# Reshaping a minibinder for N6-L-threonylcarbamoyladenine synthase

The starting design is an 83-residue minibinder with two helices joined by a long, highly charged loop. It sits against N6-L-threonylcarbamoyladenine synthase from Rhodobacterales, or possibly one domain of that protein. All the structures here come from models, and every effect on binding is predicted from those modelled interfaces, with nothing measured.

Target sequence: MTAPLILAFDTTAPHCAAAVVRGETVLASIEEPMAKGQAERLLTLCQDMLDGLGLQMSQLDAIGVGIGPGNFTGIRISVSAARGLALALDIPAVGVSAFDALRLGTNHPCFCTVDARRDMVFAQGYDTTTLTDPALINQSELPTSTPVIGAFGTPPLHPVAEAIAHITAARFQTETAPPAPLYLRPADAAPARDAPPQIVP

Starting binder: MKKRDDEKKELREEVFKQVKEEYYELVRKMKKSKDGDGDGDGKKPDDEDFDDDDEDFLEEFDEIFQQMKEQFEKILDRIFRER

Here is the predicted structure of the unmutated complex.
């Protein structure tokens, strides 16, 4: 295979992000801030990007998609779109965690963090002794001696959709499982109506 | 022309059916991993296997799918036109 053509996207944060990558080259990358309406915008954004490049969806070799953690509804939008496109195009779809996207190209050890509101983050460590499995923690629990990339830390090296596309390009020939959401502890399972008991000193 | 329209309809129906069924199976896996009840001898589930919690989750998915449907239809039209 010559340089693979990848479409990648993410709606697991308050944005619609998409990128088109061929081999290692980013052909287009867009991130539209968006608190709602992602389900109505995402695929049109992707089609418009390909149209602007003079490319057809049928030329894609794989779909990359953010699987979270993040906004619960946004995760479902992204994963549903990726599965539908992959089926329609008969190509693989690769799910990429927000942590893998944040980590891309950085030195280890590091922690990667996703804002979970109210001073909380979803966090995962790479080559660390803690948070080897991702977890929801208070941002005040983040280590000070190890780099933190993401919320309450430094910006990642790549826009999220570009990172997802690069990771997908490296994985799509060997990873055969369809994308599945990464849900960390259903913190948003309950409506805002009934807050859990608070631990206040 | 009419034969092409029938073929496009069949592809659209297959894509939408597969997307819905794949998402439904994902919901079922999430329910099983969360529930430690131990009463799921879950042999051959039919469309009537959902409980109230599953219905709430599927209602959200159905809304998301409807919002994306118009976009999927446009994409399918283009794929079919390209043959």
């Amino acid at each position: 295979m010559t340089a693979p053509l990848i479409l990648a996207f993410d709606t697991t944060a308050p944005h619609c992000a998409a990128a088109v990558v061929r081999g290692e080259t980013v052909l287009a990358s867009i991130e539209e801030p968006m608190a709602k309406g992602q389900a109505e915008r995402l695929l049109t954004l992707c089609q418009d990007m390909l149209d602007g490049l003079g490319l057809q969806m049928s030329q894609l070799d794989a779909i990359g998609v953010g699987i979270g953690p993040g906004n619960f509804t946004g995760i479902r939008i992204s994963v549903s779109a990726a599965r539908g496109l992959a089926l329609a195009l008969d190509i693989p779809a690769v799910g990429v965690s927000a942590f893998d996207a944040l980590r891309l190209g950085t030195n280890h050890p590091c922690f990667c963090t996703v804002d979970a509101r109210r001073d909380m983050v979803f966090a995962q460590g790479y080559d660390t002794t803690t948070l080897t499995d991702p977890a929801l923690i208070n941002q005040s629990e983040l280590p000070t001696s190890t780099p933190v990339i993401g919320a309450f830390g430094t910006p990642p090296l790549h826009p999220v959709a570009e990172a997802i596309a690069h990771i997908t390009a490296a994985r799509f020939q060997t990873e055969t499982a369809p994308p599945a959401p990464l849900y960390l502890r259903p913190a948003d399972a309950a409506p805002a109506r009934d807050a859990p008991p608070q631990i206040v000193p | 022309m009419k034969k092409r329209d029938d073929e496009k309809k069949e592809l659209r129906e297959e894509v939408f059916k597969q997307v819905k069924e794949e998402y439904y199976e994902l919901v079922r896996k999430m329910k099983k991993s969360k529930d430690g009840d131990g009463d799921g001898d879950g042999k051959k589930p039919d469309d009537e296997d959902f409980d109230d919690d599953d219905e709430d989750f599927l209602e959200e998915f159905d809304e998301i799918f409807q919002q994306m449907k118009e976009q999927f239809e446009k994409i399918l039209d283009r794929i079919f036109r390209e043959r």

The binder's second helix makes most of the contact. Its Met68, Phe72, Ile75 and Ile79 form a nonpolar stripe across the target's Ala39, Leu43, Met57, Ala81, Gly84, Leu85, Ala88 and Leu89. Alongside, binder Gln71 hydrogen-bonds to the target's backbone, Arg78 forms a salt bridge with target Asp51, and Glu82 hydrogen-bonds to target Ser58. From the first helix, Val15 rests on target Ala88 and Glu22 pairs with target Arg83.

Each mutant is made from the best design so far and compared with it. Mutation labels always refer to the binder.

## 1. What does F65Y do?

Prediction: F65Y is tolerated, with essentially no change. Neither ring at this second-helix position keeps contact with the target, so the added hydroxyl has no obvious partner there. Binder Gln71 loses its hydrogen bond to the backbone of target Glu40, at no apparent cost. The starting design stays.

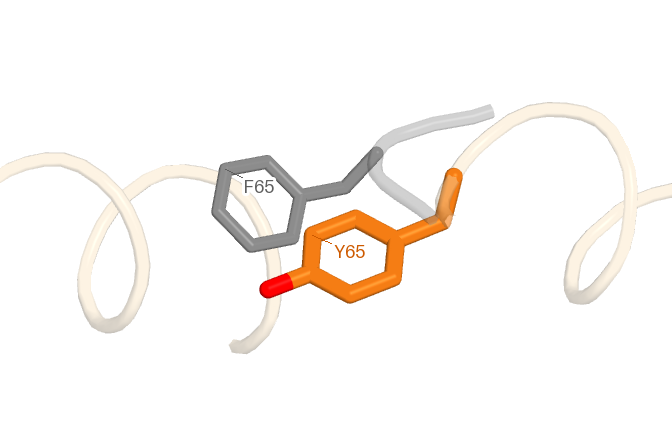
F65Y, with the old side chain gray and the new one orange; target residues would be blue, but none is close enough to draw. The close-ups each come from a single predicted structure, whose polar contacts are dashed; the text goes by what most predictions agree on, which may be fewer bonds.

## 2. How does Q18E/F72K fare?

Prediction: The calculation strongly disfavors Q18E/F72K. The mutant cannot be placed reliably on the target, so only the old contacts offer clues. Binder Gln18 just grazes target Leu87, whereas Phe72 lies against target Leu43, Ala81, Gly84 and Leu85. Putting a charge into that nonpolar patch is the likelier problem, though the two mutations are not separated.

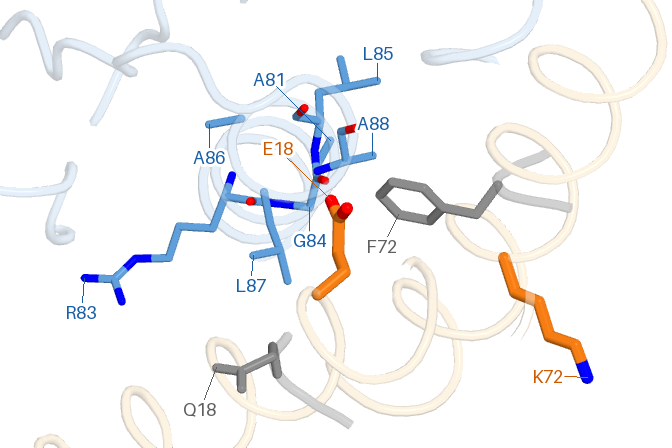
Q18E/F72K laid onto the earlier pose, with target residues Ala81, Gly84, Leu85 and Leu87 among those drawn.

## 3. What happens with Q18H/R78K?

Prediction: Q18H/R78K is tolerated but brings no gain, and is not kept. Binder Lys78 preserves the salt bridge to target Asp51 while giving up arginine's contact with Gln47. His18 settles against target Leu87, and as the binder shifts, its Ile79 leaves target Ala88. These gains and losses may cancel.

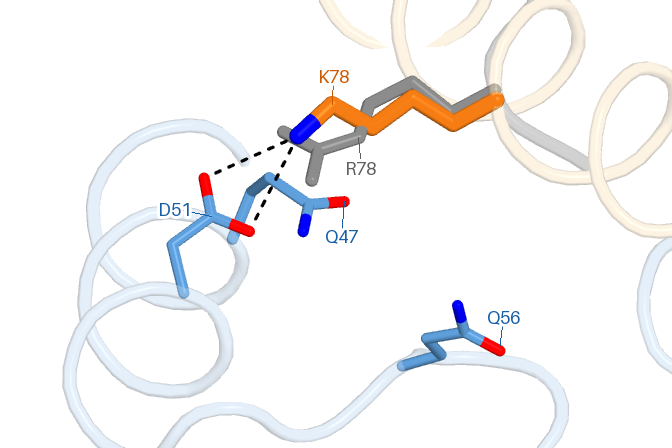
R78K beside target Gln47, Asp51 and Gln56.

## 4. What is the effect of L26M/I79E?

Prediction: L26M/I79E is damaging, and leaves the binder's placement uncertain. Leu26, on the first helix, has no lasting target contact to lose. Ile79, however, covers target Ala88 and Leu89, which offer a carboxylate nothing in return for the water it would shed. That plausibly explains the decline.

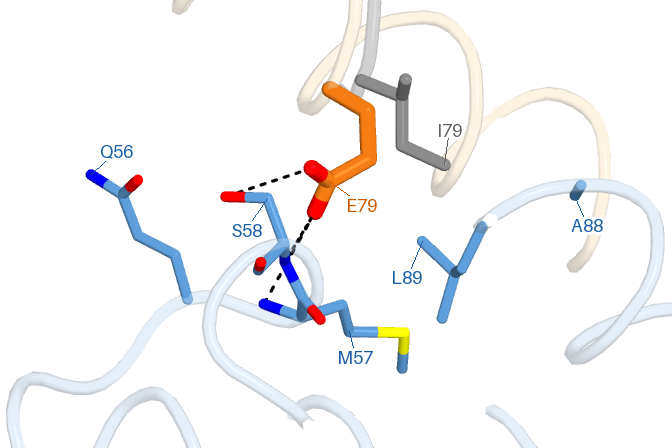
I79E near target Met57, Ser58, Ala88 and Leu89.

## 5. Where does F72R/L76M lead?

Prediction: F72R/L76M is highly damaging, with no dependable bound arrangement. Binder Leu76 only brushes target Ala88, and methionine keeps it nonpolar. Arginine at 72 is the more drastic change: despite its flat end group, it brings a charge to the patch around target Leu43 and Leu85, as lysine does.

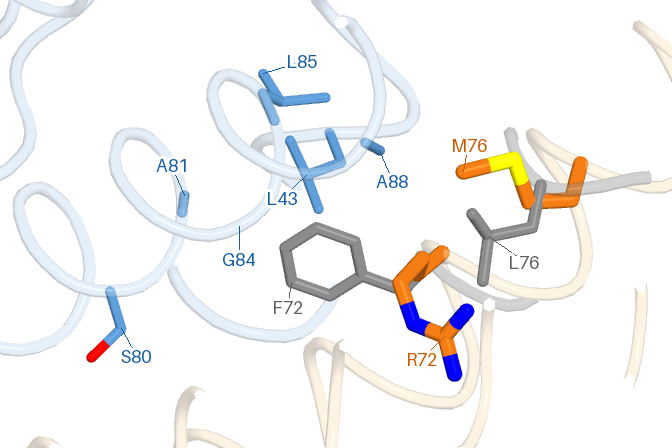
F72R/L76M laid onto the earlier pose, near target Leu43, Gly84, Leu85 and Ala88.

## 6. What comes of I64L/M68I?

Prediction: The calculation is about neutral on I64L/M68I. Binder Leu64 lies against target Ala39 and Glu40, where isoleucine only skims Ala39. The shorter Ile68 keeps Ala39 but loses methionine's contact with Ala81. Elsewhere, binder Tyr23 meets target Ser80 and binder Asp51 pairs with target Arg117. New contacts do not guarantee a better design, and this pair is left behind.

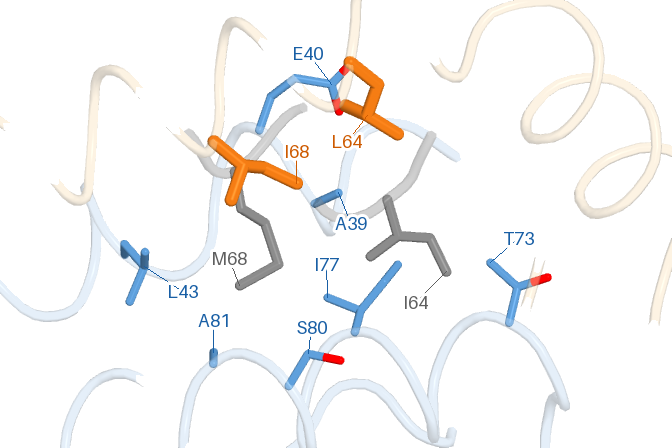
I64L/M68I with target Ala39, Glu40, Leu43 and Ala81.

## 7. How is E60G/R78Y received?

Prediction: E60G/R78Y is disfavored by the calculation, and its position on the target is unclear. Tyrosine cannot reproduce binder Arg78's salt bridge to target Asp51. Glu60 has no persistent target contact at this stage, but glycine could loosen the second helix. Either mutation may contribute.

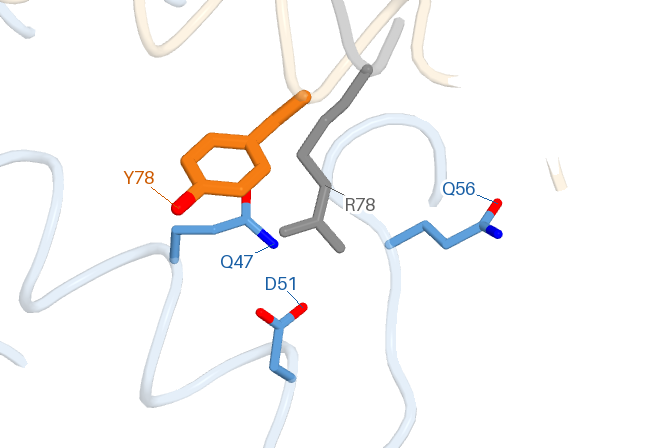
R78Y beside target Gln47, Asp51 and Gln56.

## 8. What does F72N/E82Q do?

Prediction: F72N/E82Q is very damaging, and no trustworthy pose emerges. Glutamine could in principle keep binder Glu82's hydrogen bond to target Ser58. Asparagine is small and polar, a poor substitute for a ring lying over target Gly84 and Leu85. This suggests that charge is not the only hazard at binder position 72.

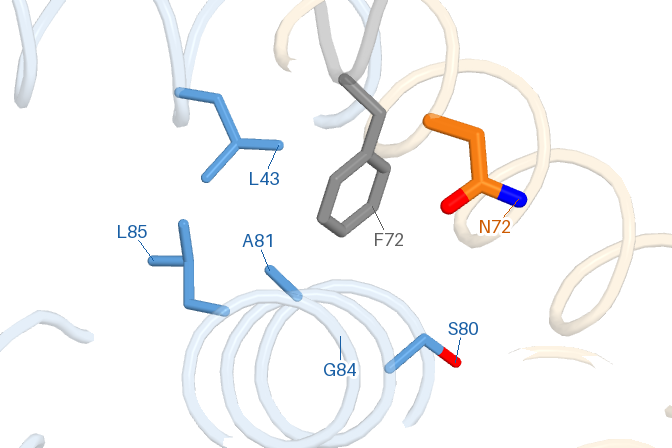
F72N laid onto the earlier pose, near target Leu43, Ala81, Gly84 and Leu85.

## 9. How does I75L/E82S fare?

Prediction: The calculation disfavors I75L/E82S and cannot settle how it docks. Binder Ile75 fits among target Leu43, Met57 and Leu85, where leucine's different branching may matter. Serine at 82 may also be too short to reach target Gln56 and Ser58 as glutamate does. The starting design remains the best design so far.

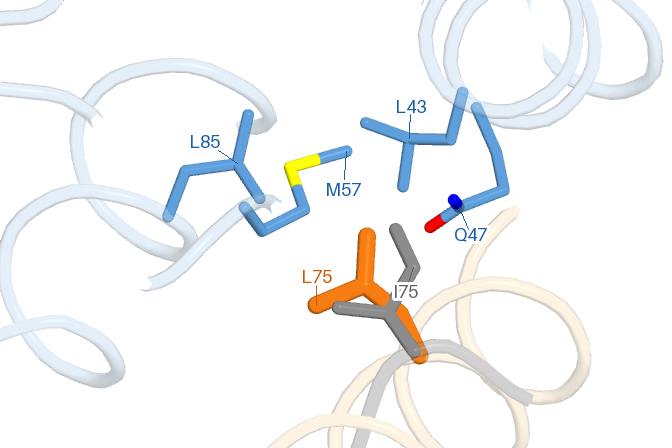
I75L among target Leu43, Gln47, Met57 and Leu85.

## 10. What happens with Q18G/V19L?

Prediction: Q18G/V19L is advantageous and becomes the best design so far. Binder Val19 hardly reaches target Ser80, while the longer Leu19 rests on Gly84, whose lack of a side chain leaves room for close approach. Gly18 stays at the fringe of target Leu87. The binder shifts, adding contact between its Met68 and target Ser80. Closer nonpolar packing is a reasonable explanation, though it belongs to the pair.

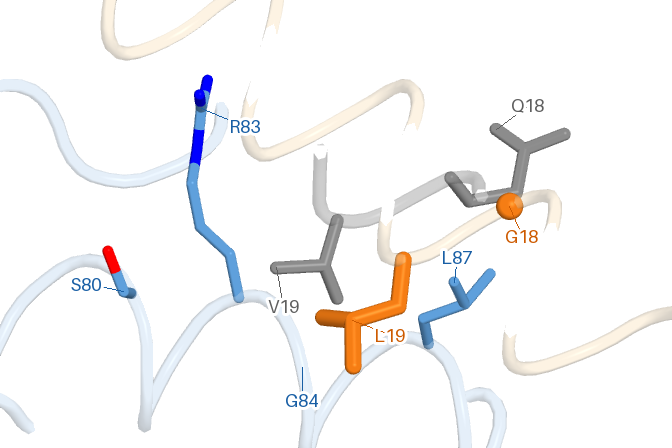
Q18G/V19L facing target Ser80, Arg83, Gly84 and Leu87.

## 11. What is the effect of G18N/F72S?

Prediction: G18N/F72S is strongly disfavored by the calculation and lacks a credible pose. Binder position 18 is peripheral, but serine at 72 removes the ring that covers target Leu43, Ala81, Gly84 and Leu85. Each mutant that swaps this phenylalanine for something polar or charged suffers badly, whatever the accompanying mutation.

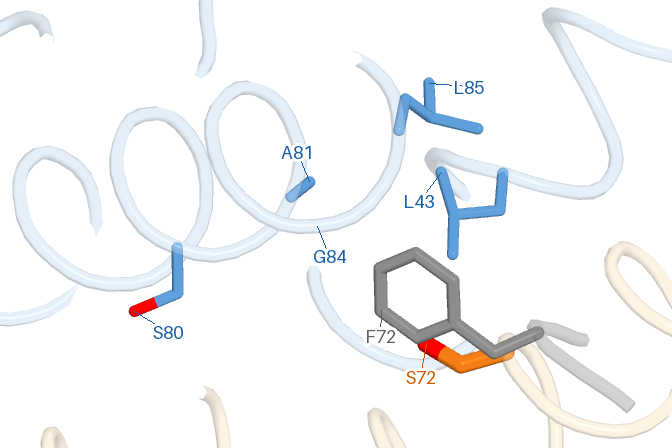
F72S near target Leu43, Ala81, Gly84 and Leu85.

## 12. Where does V15T/D41S lead?

Prediction: The calculation favors V15T/D41S, so both mutations join Q18G/V19L. Binder position 15 moves from target Ala88 to Gly84 as the pose adjusts, and binder Leu11 gains target Leu87 and Ala88, with Glu14 also reaching Leu87. In exchange, the binder's Glu22, Leu26 and Ile64 let go of target Arg83, Pro181 and Ile77, respectively. Loop position 41 has no regular target contact before or after. Reseating the first helix may be what helps, but neither mutation is tested alone.

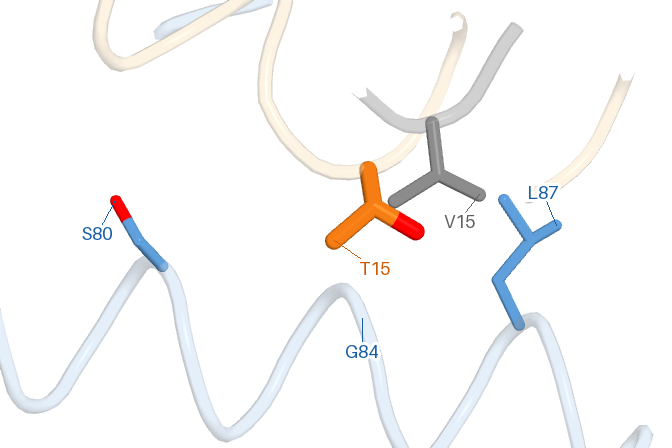
V15T, with the old binder laid onto the new pose, near target Ser80, Gly84 and Leu87.

## 13. What comes of K17Y/L26D?

Prediction: K17Y/L26D is severely damaging. Binder position 17 stays clear of the target. Asp26 looks productive: where leucine merely grazes target Arg76, it forms a salt bridge, hydrogen-bonds to target Tyr183 and touches target Phe72. But the binder shifts, its Leu19 and Glu22 lose their packing against Arg76, and Glu14 leaves target Leu87. Binder Leu19 finds target Ser80 and Arg83 instead, and Tyr23 meets Arg76. The rearrangement may be costly, although the contacts do not explain so large a drop.

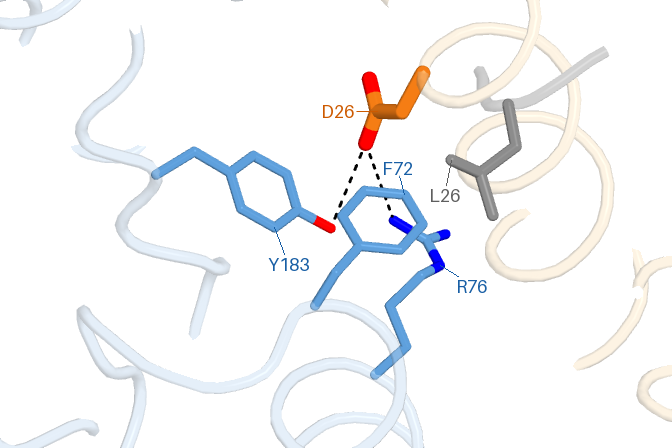
L26D, with the old binder laid onto the new pose, near target Phe72, Arg76 and Tyr183.

## 14. What does M30Y do?

Prediction: M30Y is advantageous and is carried into the best design so far. Neither methionine nor tyrosine at this first-helix position stays in touch with the target, so the contacts do not account for the gain. An effect on the binder's own packing is possible.

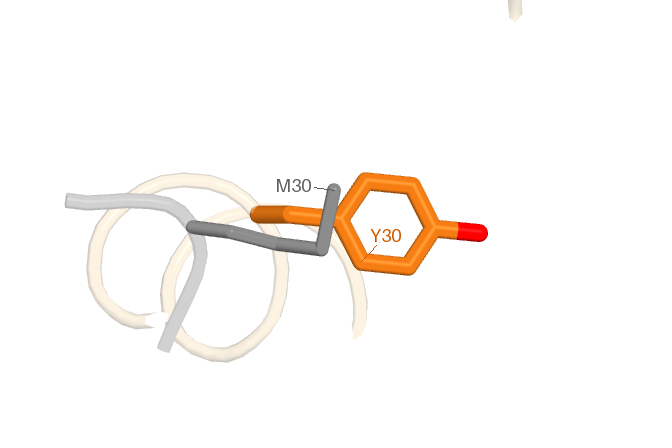
M30Y, with no target residue close enough to draw.

## 15. How does K29D/F65Y fare?

Prediction: The calculation heavily disfavors K29D/F65Y. Neither position holds on to the target before or after, yet the pose moves. Binder Leu11 and Glu14 lose target Leu87, and Thr15 loses Gly84, while Glu22 returns to target Arg83 and Ile64 to Ile77. This undoes much of the rearrangement seen with V15T/D41S. F65Y alone is neutral in the starting design, which casts suspicion on K29D, though the background now differs.

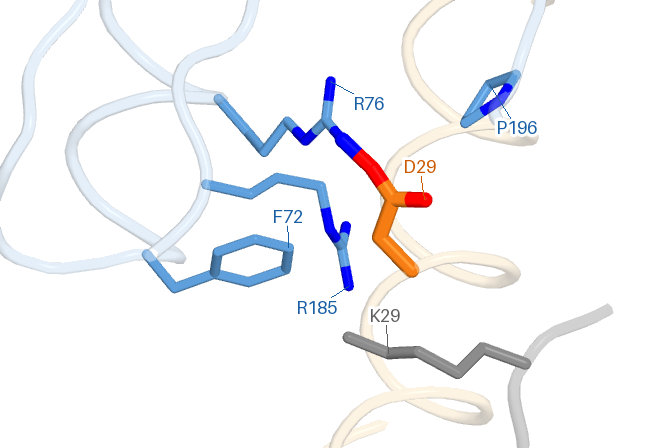
K29D, with the old binder laid onto the new pose, and target Phe72, Arg76, Arg185 and Pro196.

## What this target wants

The best design overall carries V15T/Q18G/V19L/M30Y/D41S. It is strongly favored over the start, and its interface is modelled with confidence.

Final binder: MKKRDDEKKELREETFKGLKEEYYELVRKYKKSKDGDGDGSGKKPDDEDFDDDDEDFLEEFDEIFQQMKEQFEKILDRIFRER

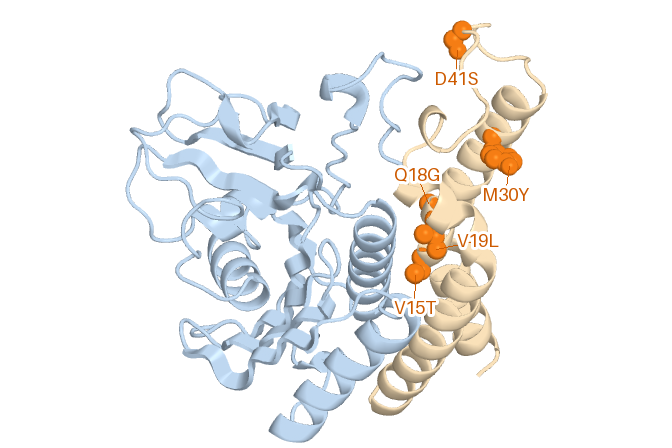
The whole final complex, with the target pale blue, the binder pale orange and the side chains that differ from the start as orange spheres.

The predictions favor keeping the nonpolar stripe on the binder's second helix: Met68 against target Ala39, Ile77, Ser80 and Ala81, Phe72 over Gly84, Ile75 among Leu43, Met57 and Leu85, and Ile79 on Leu89. At its border, they support a positive side chain at 78 for target Asp51. The final model also retains hydrogen bonds from binder Gln71 to target Thr44 and from Glu82 to Ser58.

On the first helix, the favored arrangement puts Leu11 and Glu14 against target Leu87, a compact Thr15 on Gly84, and Leu19 against Arg76, with Tyr30 helping for unclear reasons. Acidic binder residues meet the target's basic ones: Glu22 pairs with Arg76, Asp52 with Arg117, Asp54 with Arg76 and Arg185, and Glu60 with Lys36. Those pairings are seen in the model without being tested individually.

Above all, the predictions argue against polar or charged residues at binder position 72. With less certainty, they discourage a charge at 79, losing the charge at 78, and adding aspartate at 26 or 29. A new salt bridge can accompany a much poorer design, so judge each mutation by how the whole binder sits.